The target is a DUF5063 domain-containing protein from Pedobacter.

Target sequence: MKVYNLSADLKEFMERSSTNIFLSKAREFVFLLETPDIDKNVFYSEAHVKLLELYYAGHKLDLIELKYSSAESGINNDFENKNVNLISELGLQEYYWEVHDPRYFEMKEGLDEGTSLSDKEASQGMLSDDFMDIYVDLKKSLSQIDKMETDEAIEDAFWQLKWGFSNHWGHHCINALRYLHYLNYDGKKTL

Starting minibinder sequence: MDLDEFLSLDLSPAAKRSFDRILRDYDDEYGDDLDDEELYDYAIDSFIAFYRSNGRFDLDDFLN

Predicted complex (target, then binder):
Amino acid sequence: MKVYNLSADLKEFMERSSTNIFLSKAREFVFLLETPDIDKNVFYSEAHVKLLELYYAGHKLDLIELKYSSAESGINNDFENKNVNLISELGLQEYYWEVHDPRYFEMKEGLDEGTSLSDKEASQGMLSDDFMDIYVDLKKSLSQIDKMETDEAIEDAFWQLKWGFSNHWGHHCINALRYLHYLNYDGKKTL
Amino acid sequence: MDLDEFLSLDLSPAAKRSFDRILRDYDDEYGDDLDDEELYDYAIDSFIAFYRSNGRFDLDDFLN
């Protein structure tokens, strides 16, 4: 029973509109990645919308106050993204340039001291990596919530979802959204 | 903020639990590459940023 014997505080958190919207958007993205035989153009168009909605919902998700020490997770990370092959069919088009932290540009006194702005390099992003990292983070926490084993496992899942928004899957989500704009809307090729 | 300054803070139990999870996350990801002092430095910076982003009033409650 997913909601059997929840504490009053956890039940209140789970009943918030922002929590329910987030879970809905997270499940929609997970479902998209688990649905086989999707047309490629439909897949990327839907992924674009779902990730935008997910990111906004992640921003609105509240940080749960932890009442328990670290809980043992019973969740195995053996999740299957049934559309991983579809992403890999992009070939070289799944790769893009990113700067890990856009605040990395610094005005350095004494630039003639051998420090160069060219030392700041773009790094390689991968759309398949973005989708997989978002998927795994979401699925792990959703599985903990859906199992309803303990209050401590459920509160940890919600904490991890918000922490991941700030520190992991949220970064992947923004990077993927930026690149999907080029894939879906910008057809120009630079010569 | 250095480790000695951070350890002197009177964090609430909930804030301590959050820090412990953040530290574990960094240790799991970077523990083979960083020493303990480096791990704590990253975890402290991330903890402070995370709490400020999620509740400026709540952060004040957690730091005293």

All structures and binding outcomes described here are computed, not measured.

Trial 1 makes the swap R17A in helix 2 of the starting binder, and predicted affinity rises. The arginine lies against target L66, K67 and Y68 and hydrogen-bonds to the L66 backbone. Alanine gives up that bond and touches target L66 and S69, while binder D25 gains a hydrogen bond to target N167. A short side chain may let the helix settle more comfortably against this target loop. The variant becomes the reference, the best design so far, on which further swaps are made and judged.

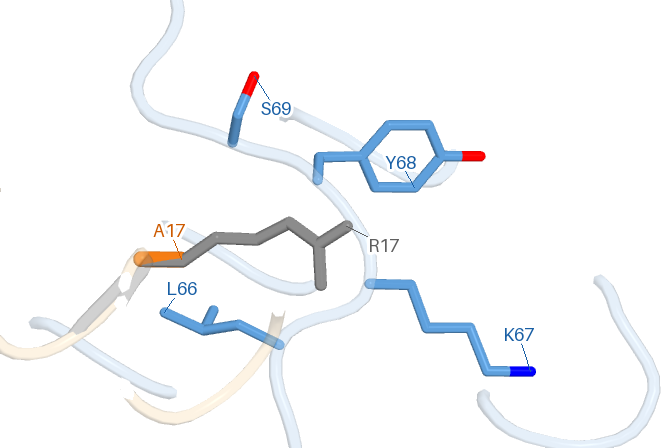
R17A is shown with the old side chain in gray, the new one in orange, and target L66, K67, Y68 and S69 in blue. The close-ups each come from a single predicted structure, whose polar contacts are dashed; the description keeps to bonds found in a majority of the models.

Trial 2 introduces F50M+N54P in helix 3, and predicted binding is far weaker. In the reference, binder F50 sits among target L63, W159, K162, W163 and S166, and binder N54 also touches L63. The variant cannot be placed reliably on the target, so its contacts are unknown. Removing the aromatic ring and putting proline into a helix are both plausible causes. Neither swap is kept.

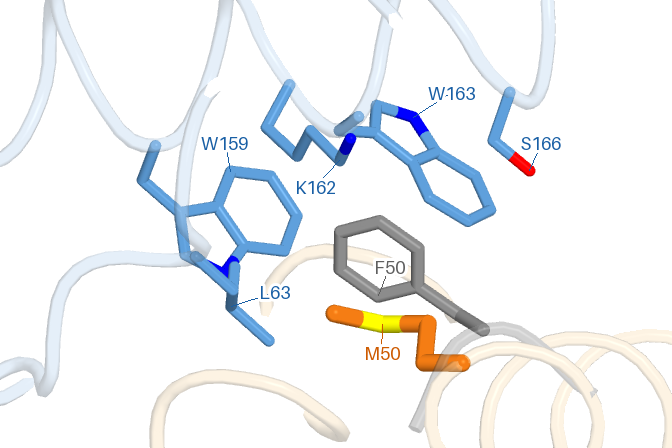
F50M is shown near target L63, W159 and W163, with the variant laid onto the earlier design's pose.

In trial 3, S18V is computed to be strongly unfavorable and is discarded. The serine, on binder helix 2, rests against target W159 and hydrogen-bonds to it. No dependable binding arrangement emerges with valine. It lacks the hydroxyl and is branched close to the backbone, so it may be too bulky for the space beside the tryptophan.

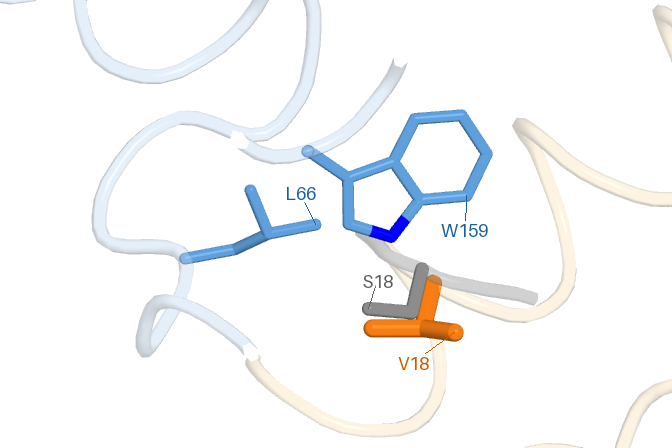
S18V is shown with target L66 and W159.

Trial 4, D25F+N54V, is predicted to be neutral. On binder helix 2, the aspartate's hydrogen bonds to target W163 and N167 give way to phenylalanine contacts with target W163 and H168. Valine touches target L63 as the asparagine does, while binder S18 loses its hydrogen bond and packing with target W159. Gains and losses may cancel, and the reference stands.

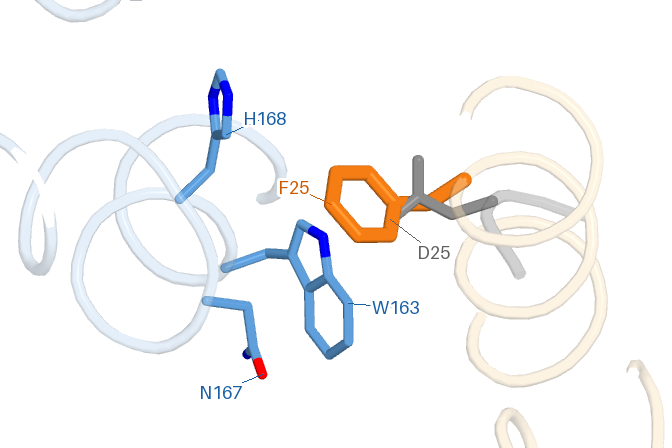
D25F is shown beside target W163, N167 and H168.

With R24Y+F50E in trial 5, predicted affinity falls sharply. Binder R24, on helix 2, only grazes target A71, whereas F50 is central to the interface. The variant's placement is too uncertain to assign contacts. A carboxylate would be poorly suited to the target's leucine and tryptophan side chains, which makes F50E the likelier cause, although it is not tested alone. Both swaps are dropped.

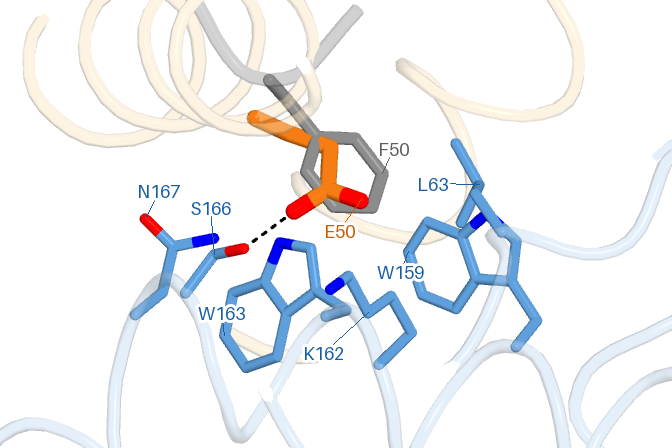
F50E is shown among target L63, W159, K162 and W163.

Trial 6 combines D25W+Y51M and is predicted to be beneficial. Binder position 25 trades its hydrogen bonds to target W163 and N167 for an indole ring lying against W163. On helix 3, binder Y51 leans on target L63, which the methionine hardly reaches. Broad contact between the tryptophans could explain the gain, but phenylalanine at position 25 brings no net benefit in trial 4, and Y51M may contribute. Both swaps enter the reference.

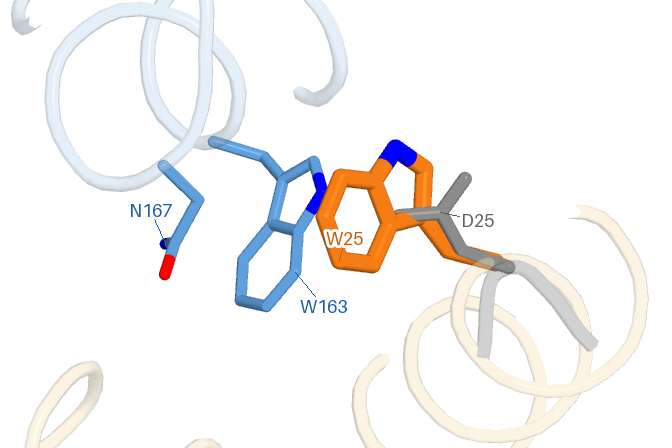
D25W is shown with target W163 and N167.

Trial 7 tests R21D+F50L, which is computed to be highly unfavorable. Binder R21, on helix 2, forms a salt bridge with target D156, hydrogen-bonds to the backbone of target Y68 and S69, and lies along L66, S70 and W159. Aspartate still touches target S70 and W159 and hydrogen-bonds to S70, but it brings a negative charge close to D156. Leucine at binder position 50 retains only target L63. Binder S18 also loses its packing with W159, while binder N54 gains a hydrogen bond to the L63 backbone. Charge repulsion and lost aromatic contact may both contribute, and the reference is unchanged.

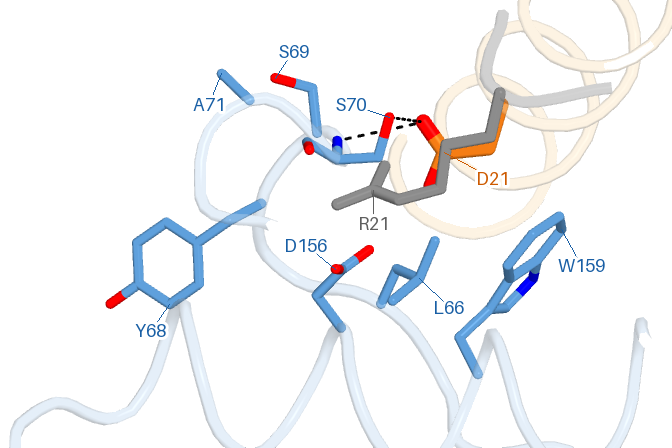
R21D is shown with target L66, Y68, S69, S70, D156 and W159.

In trial 8, S18G+I22V leaves predicted affinity about level and is not adopted. Glycine loses the serine's hydrogen bond and only brushes target L66 and W159, and binder A14 loses contact with target E65. Valine, a turn further along helix 2, keeps the isoleucine's contacts with target W159 and W163. The serine's hydrogen bond thus appears dispensable in this pairing, suggesting that bulk is the problem with S18V.

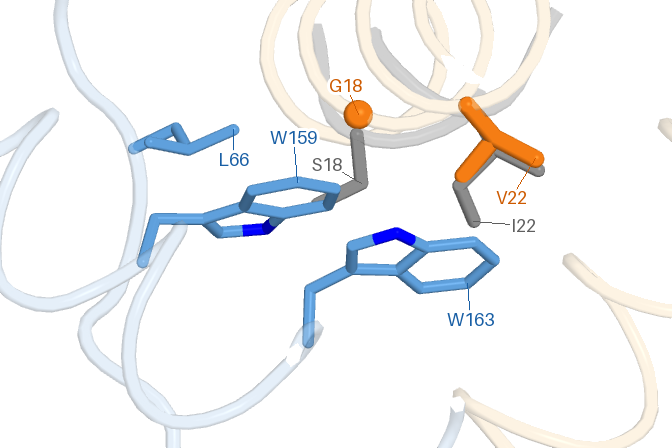
S18G+I22V is shown with target L66, W159 and W163.

Trial 9 makes A15Q+S46A, and predicted binding is stronger. Binder position 15, on helix 2, has no persistent target contact with either residue. Position 46, on helix 3, touches target W163 before and after, and a methyl group may suit that ring better than a hydroxyl-bearing side chain. In addition, binder loop residue R56 now hydrogen-bonds to the backbone of target L63 and lies against E65. The contributions of the swaps cannot be separated, and both are carried forward.

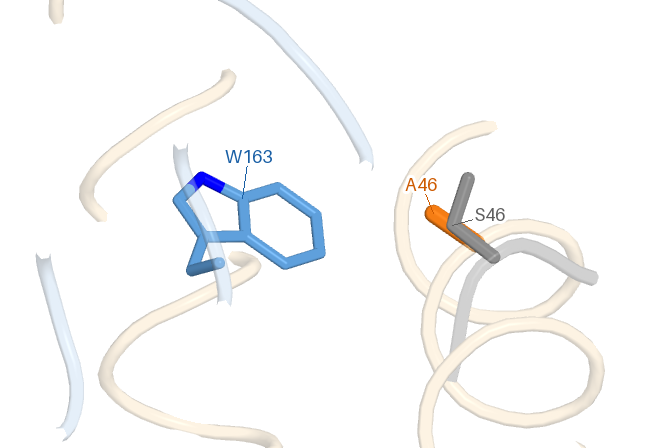
S46A is shown next to target W163.

R21K, in trial 10, is predicted to be neutral. Lysine preserves the salt bridge with target D156 and the contacts with target L66, S70 and W159. It also touches target S69, and its backbone hydrogen bond goes to S70 instead of Y68. A long, positively charged side chain seems to matter more here than the exact hydrogen-bond partner. The reference retains arginine.

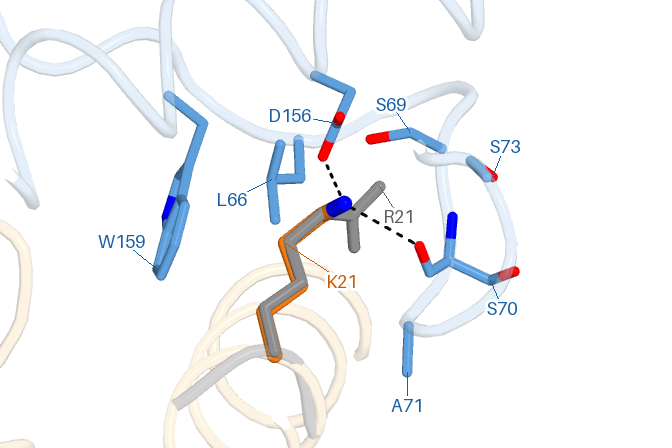
R21K is shown with target L66, S69, S70, D156 and W159.

Trial 11 applies A14V+I22Q to helix 2, and predicted affinity falls steeply. Valine touches target E65 as alanine does, and glutamine stays against target W159 and W163. Binder S18 disengages from W159 and binder R56 loses its packing with E65, although binder R21 gains a salt bridge to target E155. Since valine is tolerated at position 22, a polar amide against the tryptophans is a plausible cause, but added bulk at position 14 cannot be excluded. The pair is discarded.

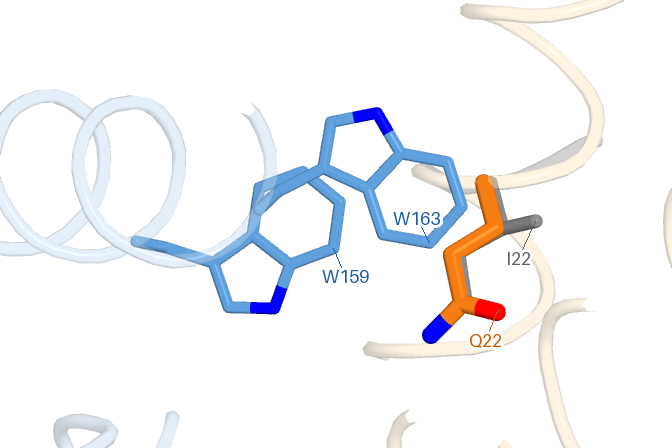
I22Q is shown beside target W159 and W163.

In trial 12, R56Q produces little change in predicted binding. The arginine in this binder loop forms a salt bridge with target E65 and a hydrogen bond to the backbone of target L63. Glutamine keeps the hydrogen bond and lies against both residues, without the charge pairing. The salt bridge may add little, or the new L63 contact may offset its loss. R56 stays in the reference.

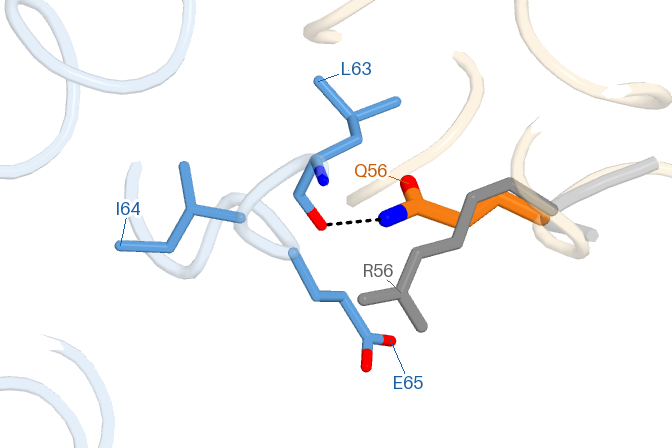
R56Q is shown with target L63, I64 and E65.

Trial 13, A14R+F50L, is predicted to be strongly deleterious. Where alanine simply touches target E65, arginine adds a salt bridge to it and reaches target L66, hydrogen-bonding to its backbone. Leucine keeps target L63 and W163 but loses W159, K162 and S166. Binder S18 also loses its hold on target W159, and binder R21 no longer lies against target S70. The new polar contacts apparently cannot make up for an underfilled site at position 50, and neither swap is retained.

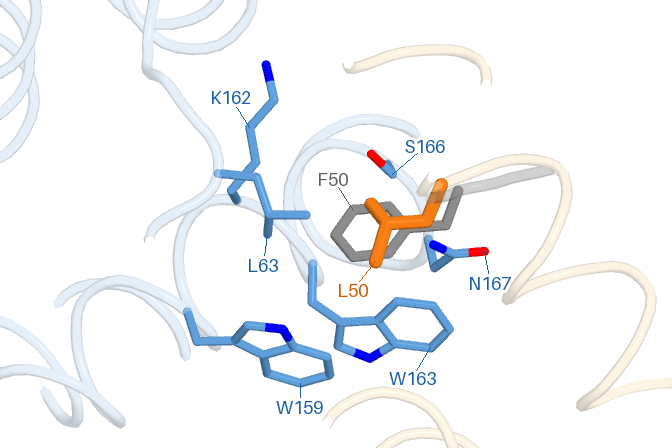
F50L is shown among target L63, W159, K162, W163 and S166.

Trial 14 makes R24H, and predicted affinity is essentially unchanged. The arginine only skims target S70 and A71, and histidine makes no lasting contact with the target. This binder position appears peripheral, which supports reading F50E as the main liability in trial 5. The reference keeps R24.

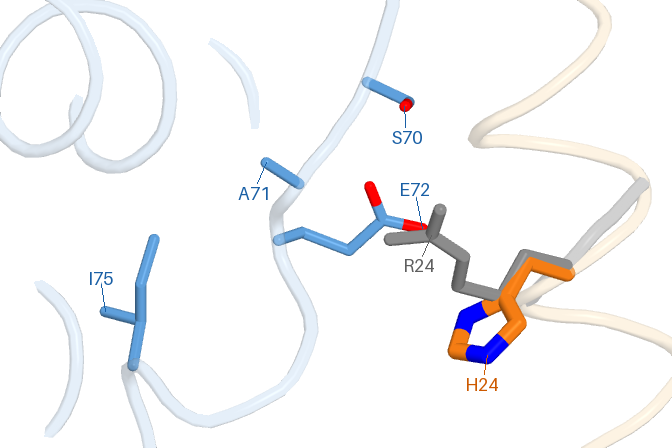
R24H is shown with target S70, A71, E72 and I75.

A17P+R24E, in trial 15, is computed to be unfavorable. Proline touches target L66 as alanine does, and glutamate loses the arginine's marginal contact with target S70 and A71. Binder M51 gains packing with target L63, while binder R21 loses it with target S70. These small shifts do not readily explain the result. Proline may strain helix 2, or the charge reversal may be unwelcome near a target surface bearing several acidic residues. The pair is not kept.

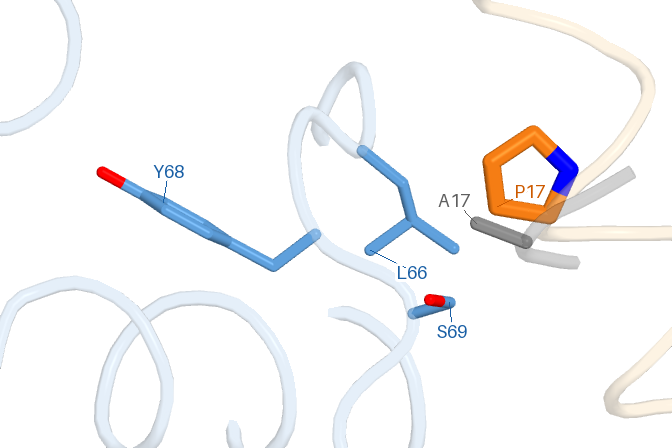
A17P is shown with target L66, Y68 and S69.

Trial 16 pairs D20N+F50L, and predicted binding is much weaker. Neither residue at binder position 20, on helix 2, engages the target consistently. Leucine again reaches only target L63 and W163. Binder R21 loses contact with target S70, and binder R56 loses its packing and salt bridge with target E65. F50L has now accompanied a large predicted loss with three different partner swaps, which points to it as the common cause. The reference stands.

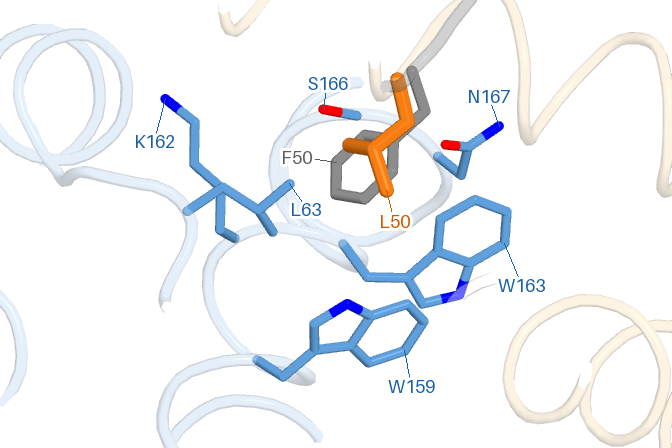
F50L is shown with target L63, W159, K162, W163 and S166.

Trial 17 introduces D2T+L3I and is predicted to be neutral. Position 2 lies in the binder's N-terminal loop and position 3 in helix 1. Neither holds a stable contact with the target before or after, consistent with the lack of effect. The swaps are not carried forward.

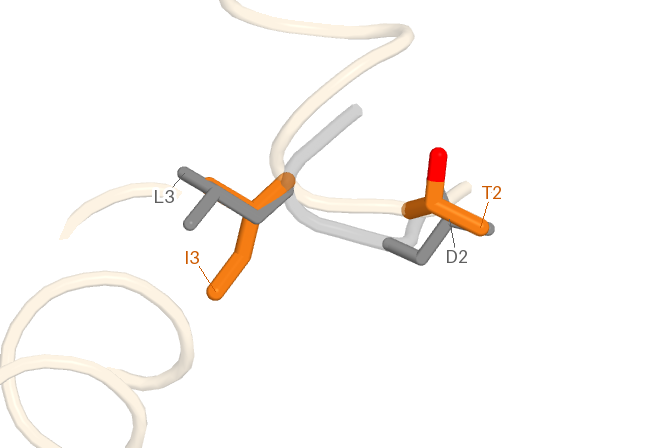
D2T+L3I is shown, with no target residue close enough to be drawn.

With D20T+F50W in trial 18, predicted affinity falls by a large margin. Binder position 20 still makes no sustained contact. Tryptophan touches the same target residues as phenylalanine, but binder S18 loses its hydrogen bond and packing with target W159, and binder A46 loses contact with target W163. The larger ring may wedge the neighboring binder surface away from the target, although F50W is not tested alone. Both swaps are dropped.

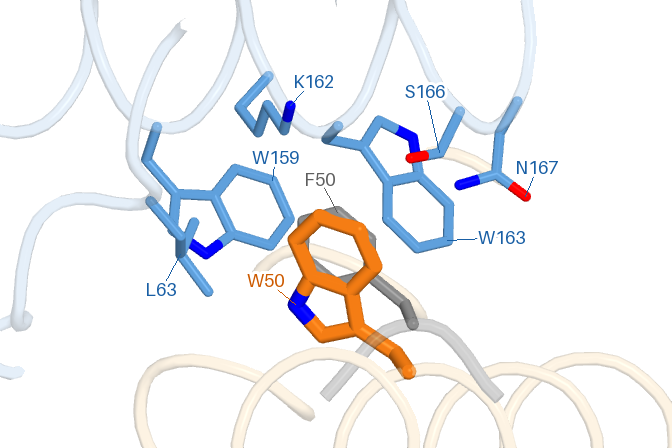
F50W is shown among target L63, W159, K162, W163 and S166.

The best design overall is the reference established in trial 9, carrying A15Q+R17A+D25W+S46A+Y51M. Its predicted binding is far stronger than that of the starting design, and its interface is modelled with confidence.

Final sequence: MDLDEFLSLDLSPAQKASFDRILRWYDDEYGDDLDDEELYDYAIDAFIAFMRSNGRFDLDDFLN

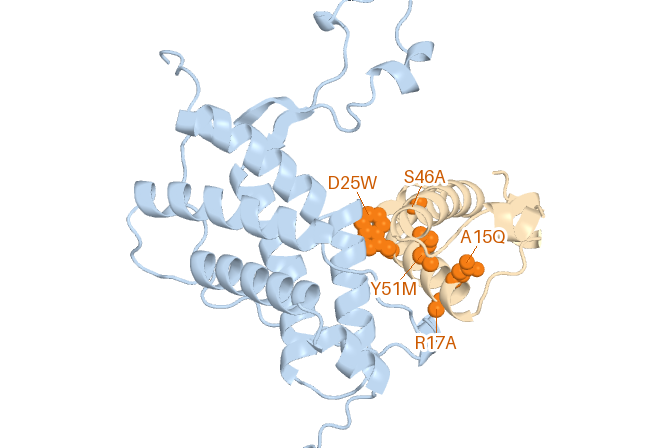
The whole final complex is shown with the target in pale blue, the binder in pale orange, and the side chains that differ from the start as orange spheres.

The predictions favor a binder that covers target W159 and W163 with closely fitting, largely nonpolar side chains from helices 2 and 3. Phenylalanine is preferred at binder position 50, where it spans both tryptophans and target L63. Around it, the favored pattern is isoleucine or valine at 22, serine or glycine at 18, tryptophan at 25 and alanine at 46, although the evidence for most of these comes from paired swaps. Binder Y26 also lies against target W163 but is never varied.

Along the target loop from L63 to S70, the predictions favor alanine over arginine at binder position 17, and arginine or lysine at 21, which hydrogen-bonds to the loop backbone and pairs with target D156. Binder A14, N54 and R56 complete this edge, with glutamine serving about as well at 56. Binder positions 2, 3 and 24 appear to contribute little directly.

The predictions argue against valine at binder position 18 and against replacing F50, since every variant with methionine, glutamate, leucine or tryptophan there is computed to bind far more weakly. Less certainly, because each appears only once and with another swap, they also disfavor a negative charge at 21, a polar side chain at 22, and proline within the interface helices.